# Minibinder swaps against a YraN family protein

Target, a YraN family protein from a Thermotogota bacterium (possibly one domain of it): MAARFLQSKGYRIIARNLSTRFGELDIVAKKALTLIFVEVKGGSSPRIRPRSRLDFRKLKKMRRVAEWFLKTYGERYESIRFDLVEVYKDEIVHVKDIHP

Starting design, a 94-residue minibinder: MSEVLDKLKDEFKAVLKELLDDIDEDSFDIRVRIRNDDGRVVVVEVKLPIPKRKIGKEDEIRRAARKFLEEVREELGLPPDGILLILDINVPPN

In silico complex, binder last:
Amino acid sequence: MAARFLQSKGYRIIARNLSTRFGELDIVAKKALTLIFVEVKGGSSPRIRPRSRLDFRKLKKMRRVAEWFLKTYGERYESIRFDLVEVYKDEIVHVKDIHP
Amino acid sequence: MSEVLDKLKDEFKAVLKELLDDIDEDSFDIRVRIRNDDGRVVVVEVKLPIPKRKIGKEDEIRRAARKFLEEVREELGLPPDGILLILDINVPPN
């Protein structure tokens, strides 16, 4: 599970499956004063998916959901980051700072 | 540490160095350890400081890491579900 993986790396899970009219985010996590907005991908196949179509519209939606979340978020933070976590049977890939 | 495992790590680092030619090889953090929390699963953890402009090499890096994982699995005589790859790309500096 992506959330358990992040917790084992010292992240605190703030929210899961955040759904808004602007879009969805799979995980919001925090480590130190950094908020991390995480897209989770997975499947039965351990095949590397083409990241080449980091869907610009999806990334834009993630950013808009993050901005909406931040308007209601009350804890102190200094920065935000967008990450990808891919989970397969024998492989976890964590790609940090995926936003162009 | 097995001498064979050390040689496998060195070969993997050489491939990574070729893919990430502007990154110091000493900054690659490659660990093979036993995870004891719910059984004996060997964890191959690869942490790479990859700048955003090199993210286009992700597929090649993942293929190299998978090959290294299989070499370690074969060396240790593990079944397919006895080993796990953790690949951390763009690890921020501490």

The site lay along the target's C-terminal strands and loops, from E86 to P100. This stretch ran through acidic D90 and E91, then I92, V93, H94 and V95, and on to K96 and D97. The target's helical F5 and K9 and loop residue R49 completed the site.

Nothing here was measured: the structures were predicted, and every binding outcome was inferred from them. All swaps were made in the binder, and target residues are marked as such.

## The third strand and the loops

The first round swapped D to E at position 88, and the design was predicted to bind better, becoming the baseline. The starting binder could not be placed reliably on the target. With the swap, E88 in the third strand lay against target K96 and formed a salt bridge with it. Glutamate is one methylene longer than aspartate, and that reach probably helped it meet the lysine.

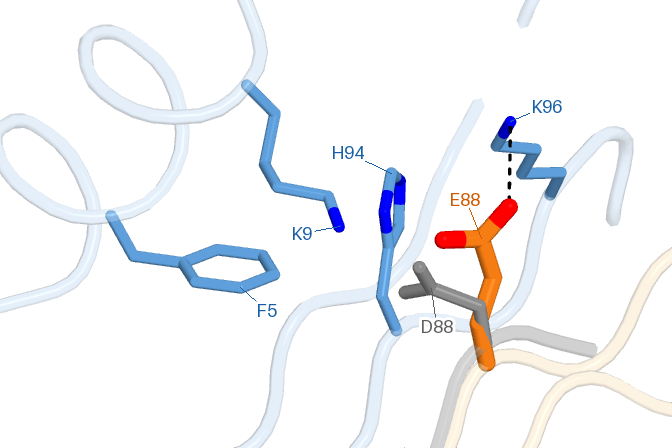
D to E at position 88, with the old side chain in gray, the new one in orange, and target F5, K9, H94 and K96 in blue. In every panel, a dashed line is a polar contact in that particular model; only those that persist from model to model count as bonds in the text.

Next came L to A at position 8, K to R at position 52 and E to V at position 58. Together they were predicted to bind better, and all were kept. Position 8, in the first helix, had no lasting contact either way. Loop residue K52 had only grazed target H99 and P100, whereas R52 hydrogen-bonded to the backbone of target D97, I98 and H99 and rested on target P100. In the second helix, E58 had hydrogen-bonded to target S52 but sat near the like charge of target E86; V58 just brushed target R53. Relief of that repulsion may have helped, though no swap was tested alone.

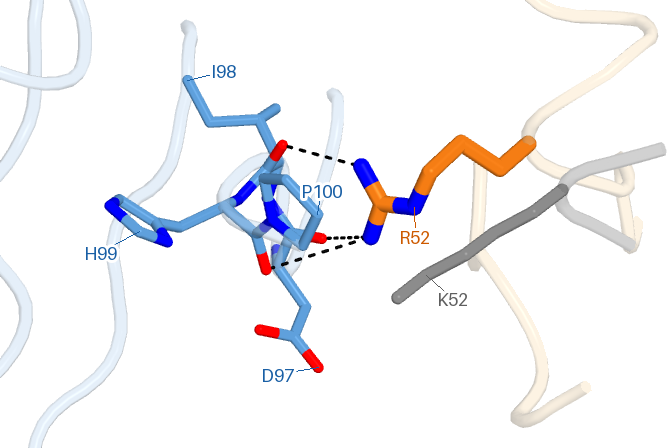
K to R at position 52, beside target D97, I98, H99 and P100.

Swapping D to P at position 24 left predicted binding about the same, and the baseline stood. Neither residue in this loop engaged the target. Elsewhere, R52 lost its hydrogen bond to target H99 at no evident cost.

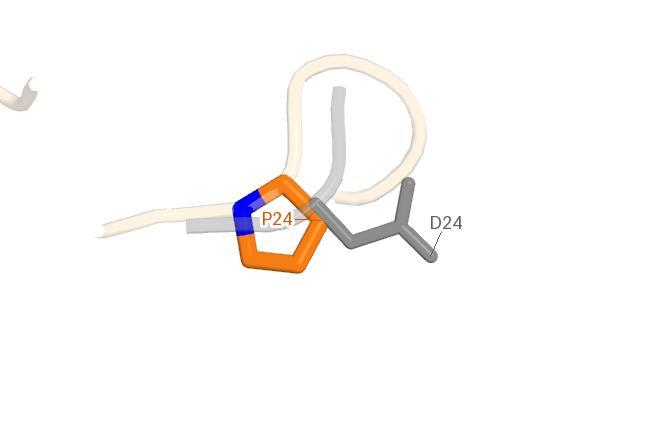
D to P at position 24, with no target residue near enough to draw.

## Around the target's acidic turn

With L to F at position 84, the design was predicted to bind about as well as the baseline, so leucine stayed. L84, in the third strand, lay against target D90 and E91. The larger ring also reached target I92, but the extra nonpolar contact brought no clear benefit.

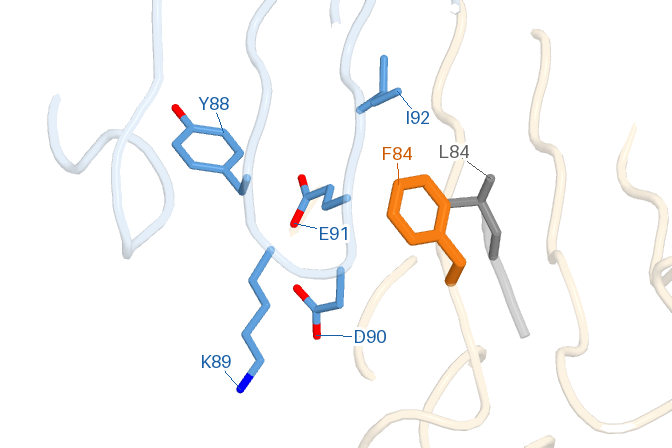
L to F at position 84, with target Y88 through I92.

L to I at position 84 made little difference to predicted binding and was not kept. The branched side chain touched target D90 and I92 and let go of target E91. The position appeared to accept hydrophobic residues of quite different shapes.

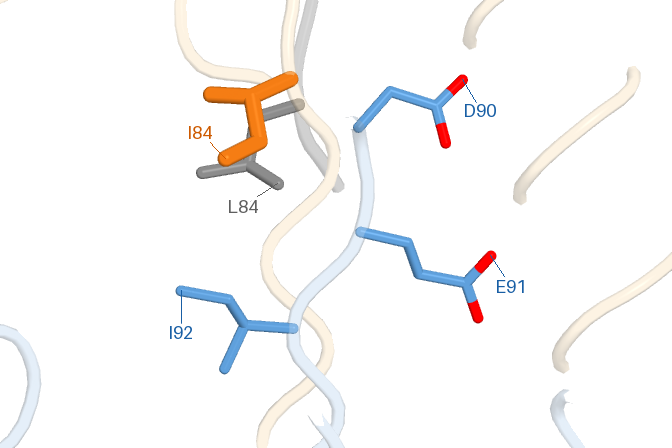
L to I at position 84, with target D90, E91 and I92.

The round with R to E at position 66 was predicted to bind worse, and arginine was retained. From the second helix, R66 had made salt bridges with target D90 and E91. Glutamate still lay against target E91, but now set one negative charge beside another. Turning attraction into repulsion was the likely cause, although R52 also lost its bond to target H99.

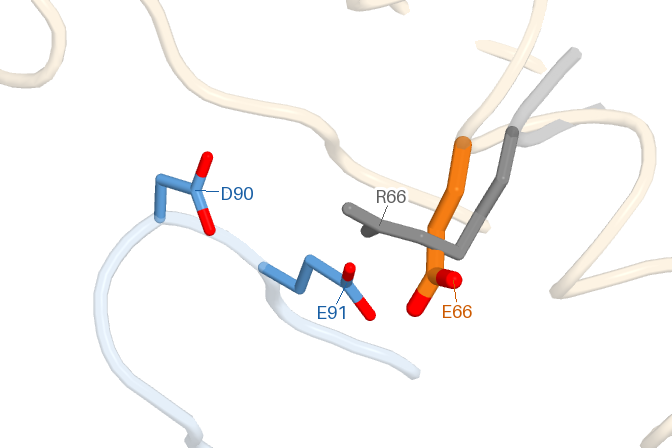
R to E at position 66, opposite target D90 and E91.

## The target's tail and strand edge

After R to Y at position 52, predicted binding was essentially unchanged, and the swap was dropped. Tyrosine gave up arginine's hydrogen bonds to the target's tail and only skimmed target L54 and H99. Binder V91 gained a backbone hydrogen bond with target K96, which may have compensated.

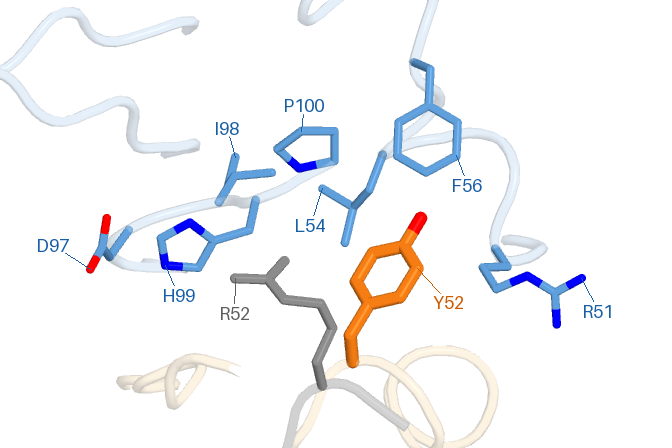
R to Y at position 52, among target L54, F56 and D97 through P100.

One round combined R to G at position 62, I to P at position 86 and E to D at position 88. It was predicted to bind far worse and was discarded. In the baseline, R62 formed a salt bridge with target E91 despite lying near target R53, I86 leaned on target F5, and E88 paired with target K96. The variant had no dependable placement at all. Glycine can weaken a helix, proline disrupts strands, and aspartate undid the first round's swap, so any of them could have contributed.

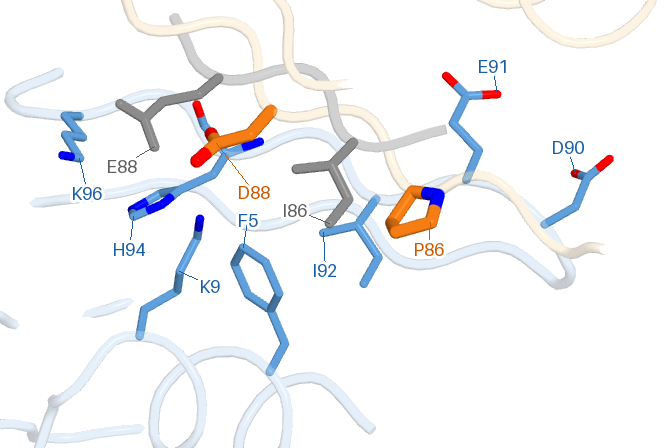
E to D at position 88 and I to P at position 86, overlaid on the earlier design's pose, with target F5, K9, I92, H94 and K96.

R to L at position 52 was predicted to bind much like the baseline, which stayed in place. Leucine kept the contact with target P100, but its side chain could not hydrogen-bond to the tail. Again binder V91 picked up a backbone bond with target K96. Arginine's bonds therefore seemed replaceable.

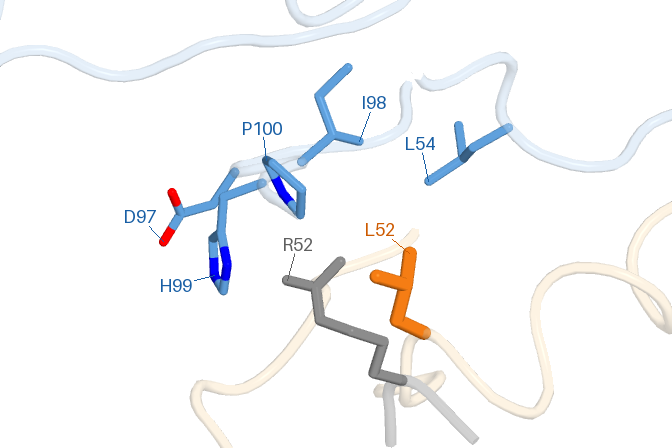
R to L at position 52, near target L54 and D97 through P100.

Swapping V to F at position 91 gave a design predicted to bind better, and it became the new baseline. In the loop after the third strand, valine had scarcely reached target V95, K96 and D97, while phenylalanine settled against them. The ring probably covered surface that valine was too short to bury. Binder N90 also came to rest on target K96, and R52 gained a salt bridge with target D97 while losing its bond to the backbone of target I98.

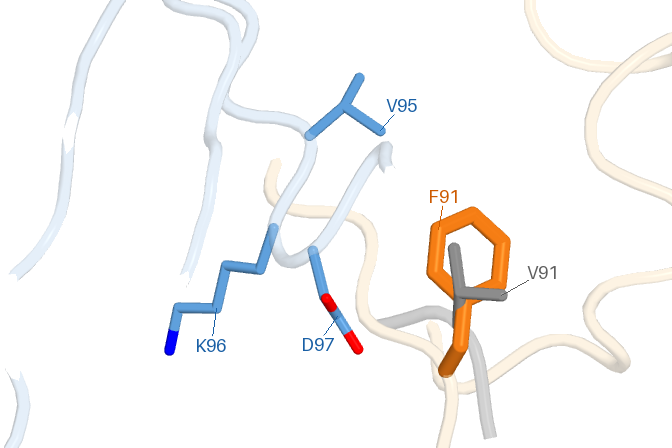
V to F at position 91, with target V95, K96 and D97.

## The binder's helices and periphery

R to Q at position 62, L to F at position 69 and I to V at position 86 were together predicted to bind worse, and none was kept. R62 had lain across target Y88 and V93 and formed a salt bridge with target E91. Glutamine held on to target V93 but offered E91 only a hydrogen bond. F69 lost leucine's faint touch on target D90, while V86 kept target F5 and added target I92. Elsewhere, R66 lost its bridge to target D90, and F91 left target K96. Weaker charge pairing at the acidic turn was a plausible cause, but the swaps could not be separated.

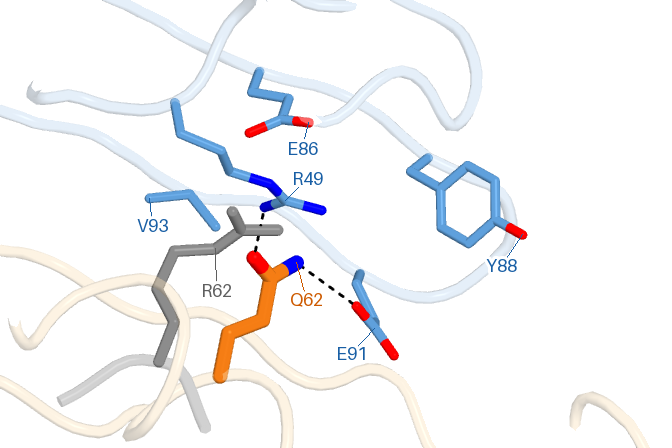
R to Q at position 62, with target R49, E86, Y88, E91 and V93.

Predicted binding held steady with N to K at position 36, which was not carried forward. Neither side chain made a consistent contact from this loop, so the added charge had no apparent partner on the target.

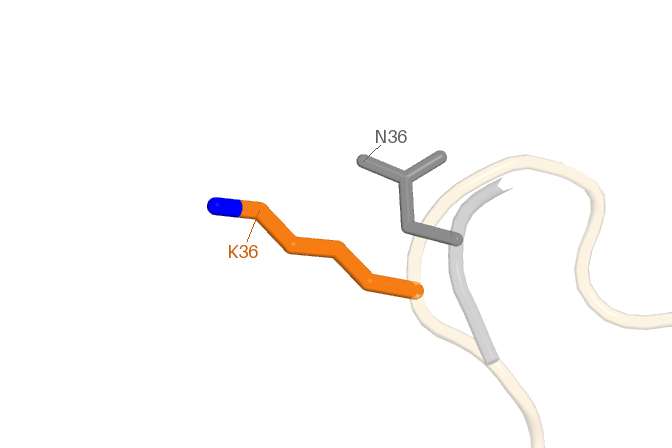
N to K at position 36, with no target residue within drawing range.

L to I at position 5 was predicted to bind no better or worse, leaving the baseline alone. It exchanged similar hydrophobic residues in the first helix, and both stayed clear of the target.

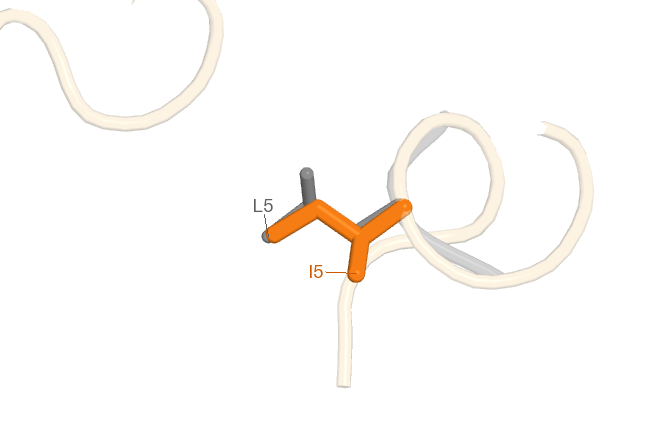
L to I at position 5, with no target residue close enough to show.

For L to M at position 69, predicted binding was about level, and leucine remained. Both side chains merely brushed target D90. Binder E70 moved near the like charge of target D90 and F91 lost contact with target K96, without a clear penalty.

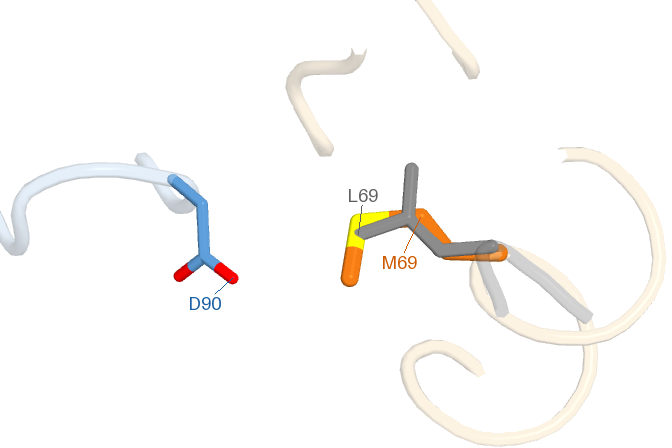
L to M at position 69, beside target D90.

## The binder's strands and adjoining loop

With F to Y at position 91, the design was predicted to bind far worse, so phenylalanine stayed. Tyrosine still met target V95 and D97 but traded target K96 for I98. R62 also came off target V93, and L84 gained target I92. The added hydroxyl may have been awkward to bury, but these modest shifts did not explain the size of the drop.

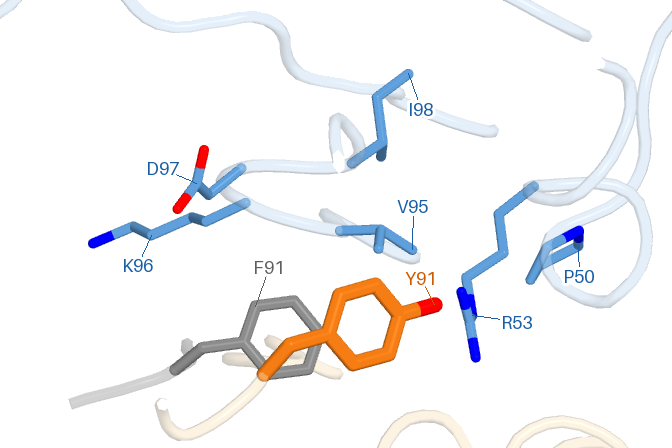
F to Y at position 91, with target P50, R53 and V95 through I98.

Another round made three swaps: V to L at position 58, L to H at position 85 and L to N at position 87. The variant was predicted to bind far worse and was set aside. V58 had no regular target contact, but the leucines sat where the binder's strand paired with the target's. L85 made backbone hydrogen bonds with target D90 and I92 and lay against target E91. L87 made them with target I92 and H94 and covered target V93. After the swaps, no reliable binding arrangement emerged. Polar side chains may have undermined the packing that held this strand in register.

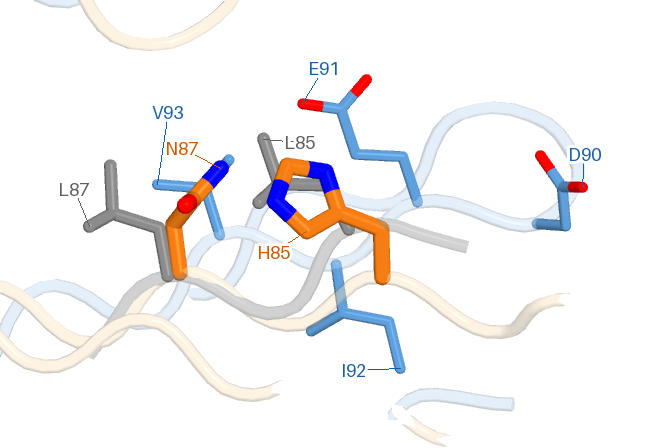
L to N at position 87 and L to H at position 85, with target D90 through V93.

The combination of I to V at position 55, G to L at position 56 and L to M at position 87 was predicted to bind worse and was not adopted. Positions 55 and 56, previously free of the target, now touched target L54 and R53 respectively. M87 preserved leucine's backbone bonds and its contact with target V93. Further along, N90 and F91 both left target K96, F91 reached target I98, and K47 moved away from the like charge of target K9. The new helix contacts may have shifted the binder, but no single cause stood out.

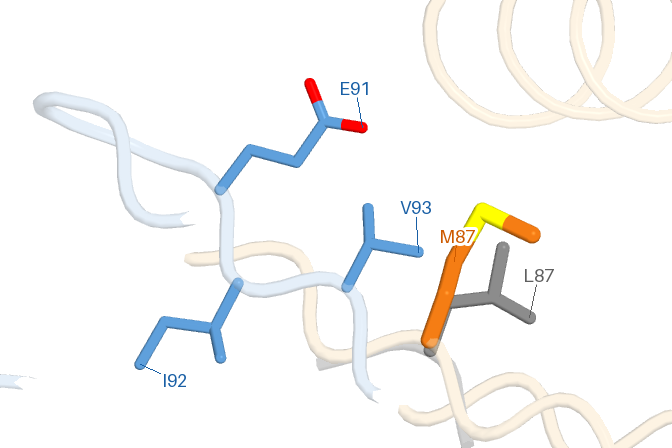
L to M at position 87, with target E91, I92 and V93.

Swapping L to D at position 84 produced a design predicted to bind worse, and the baseline held. Aspartate kept leucine's contact with target D90 but not target E91. R62 gained packing against target E91, and F91 lost target K96. Since phenylalanine and isoleucine had been tolerated, the likely problem was a short, negative side chain beside an acidic turn.

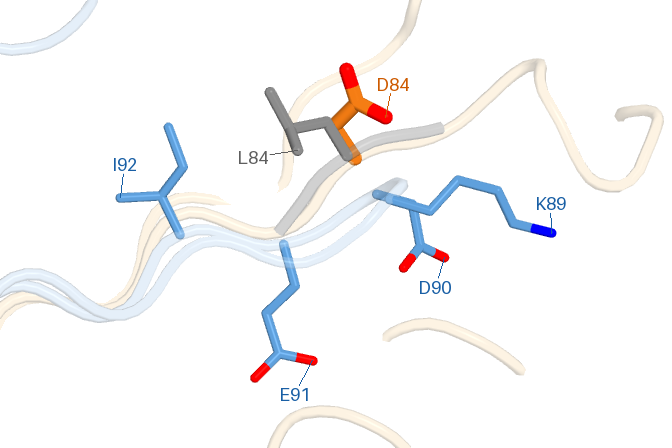
L to D at position 84, with target K89 through I92.

P to V at position 49 was predicted to bind about equally well and was not kept. This position in the second strand made no persistent target contact with either residue.

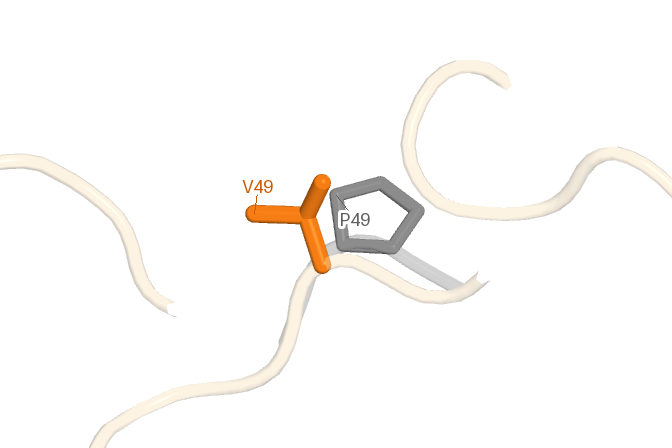
P to V at position 49, with no target residue near enough to appear.

## The whole interface

The best design was the baseline set by V to F at position 91, which also carried A8, R52, V58 and E88. It was predicted to bind far better than the start, with a confidently modelled interface.

Final design: MSEVLDKAKDEFKAVLKELLDDIDEDSFDIRVRIRNDDGRVVVVEVKLPIPRRKIGKVDEIRRAARKFLEEVREELGLPPDGILLILEINFPPN

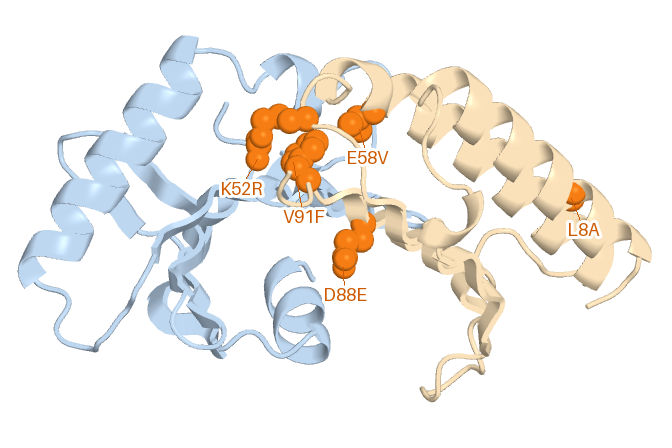
The final complex, with the target in pale blue, the binder in pale orange and side chains that differ from the start as orange spheres.

The predictions favored a binder strand paired with the target's edge from D90 to K96, through the backbones of L85, L87 and I89. Hydrophobic side chains suited this strand, with I86 on target F5, L87 on target V93 and I89 on target V95. The clearest single gains were glutamate at position 88, reaching target K96, and phenylalanine at position 91, against target V95 to D97. The target's acidic D90 and E91 favored positive partners: arginine at position 66 and, on evidence from combined swaps only, at position 62. Position 84 accepted each hydrophobic residue tried, and position 52 tolerated varied chemistry.

The predictions argued against acidic residues at positions 66 and 84, aspartate at position 88 and tyrosine at position 91. Less directly, they also argued against proline at position 86 and polar replacements for the leucines at positions 85 and 87. Single swaps away from the interface offered no predicted gain.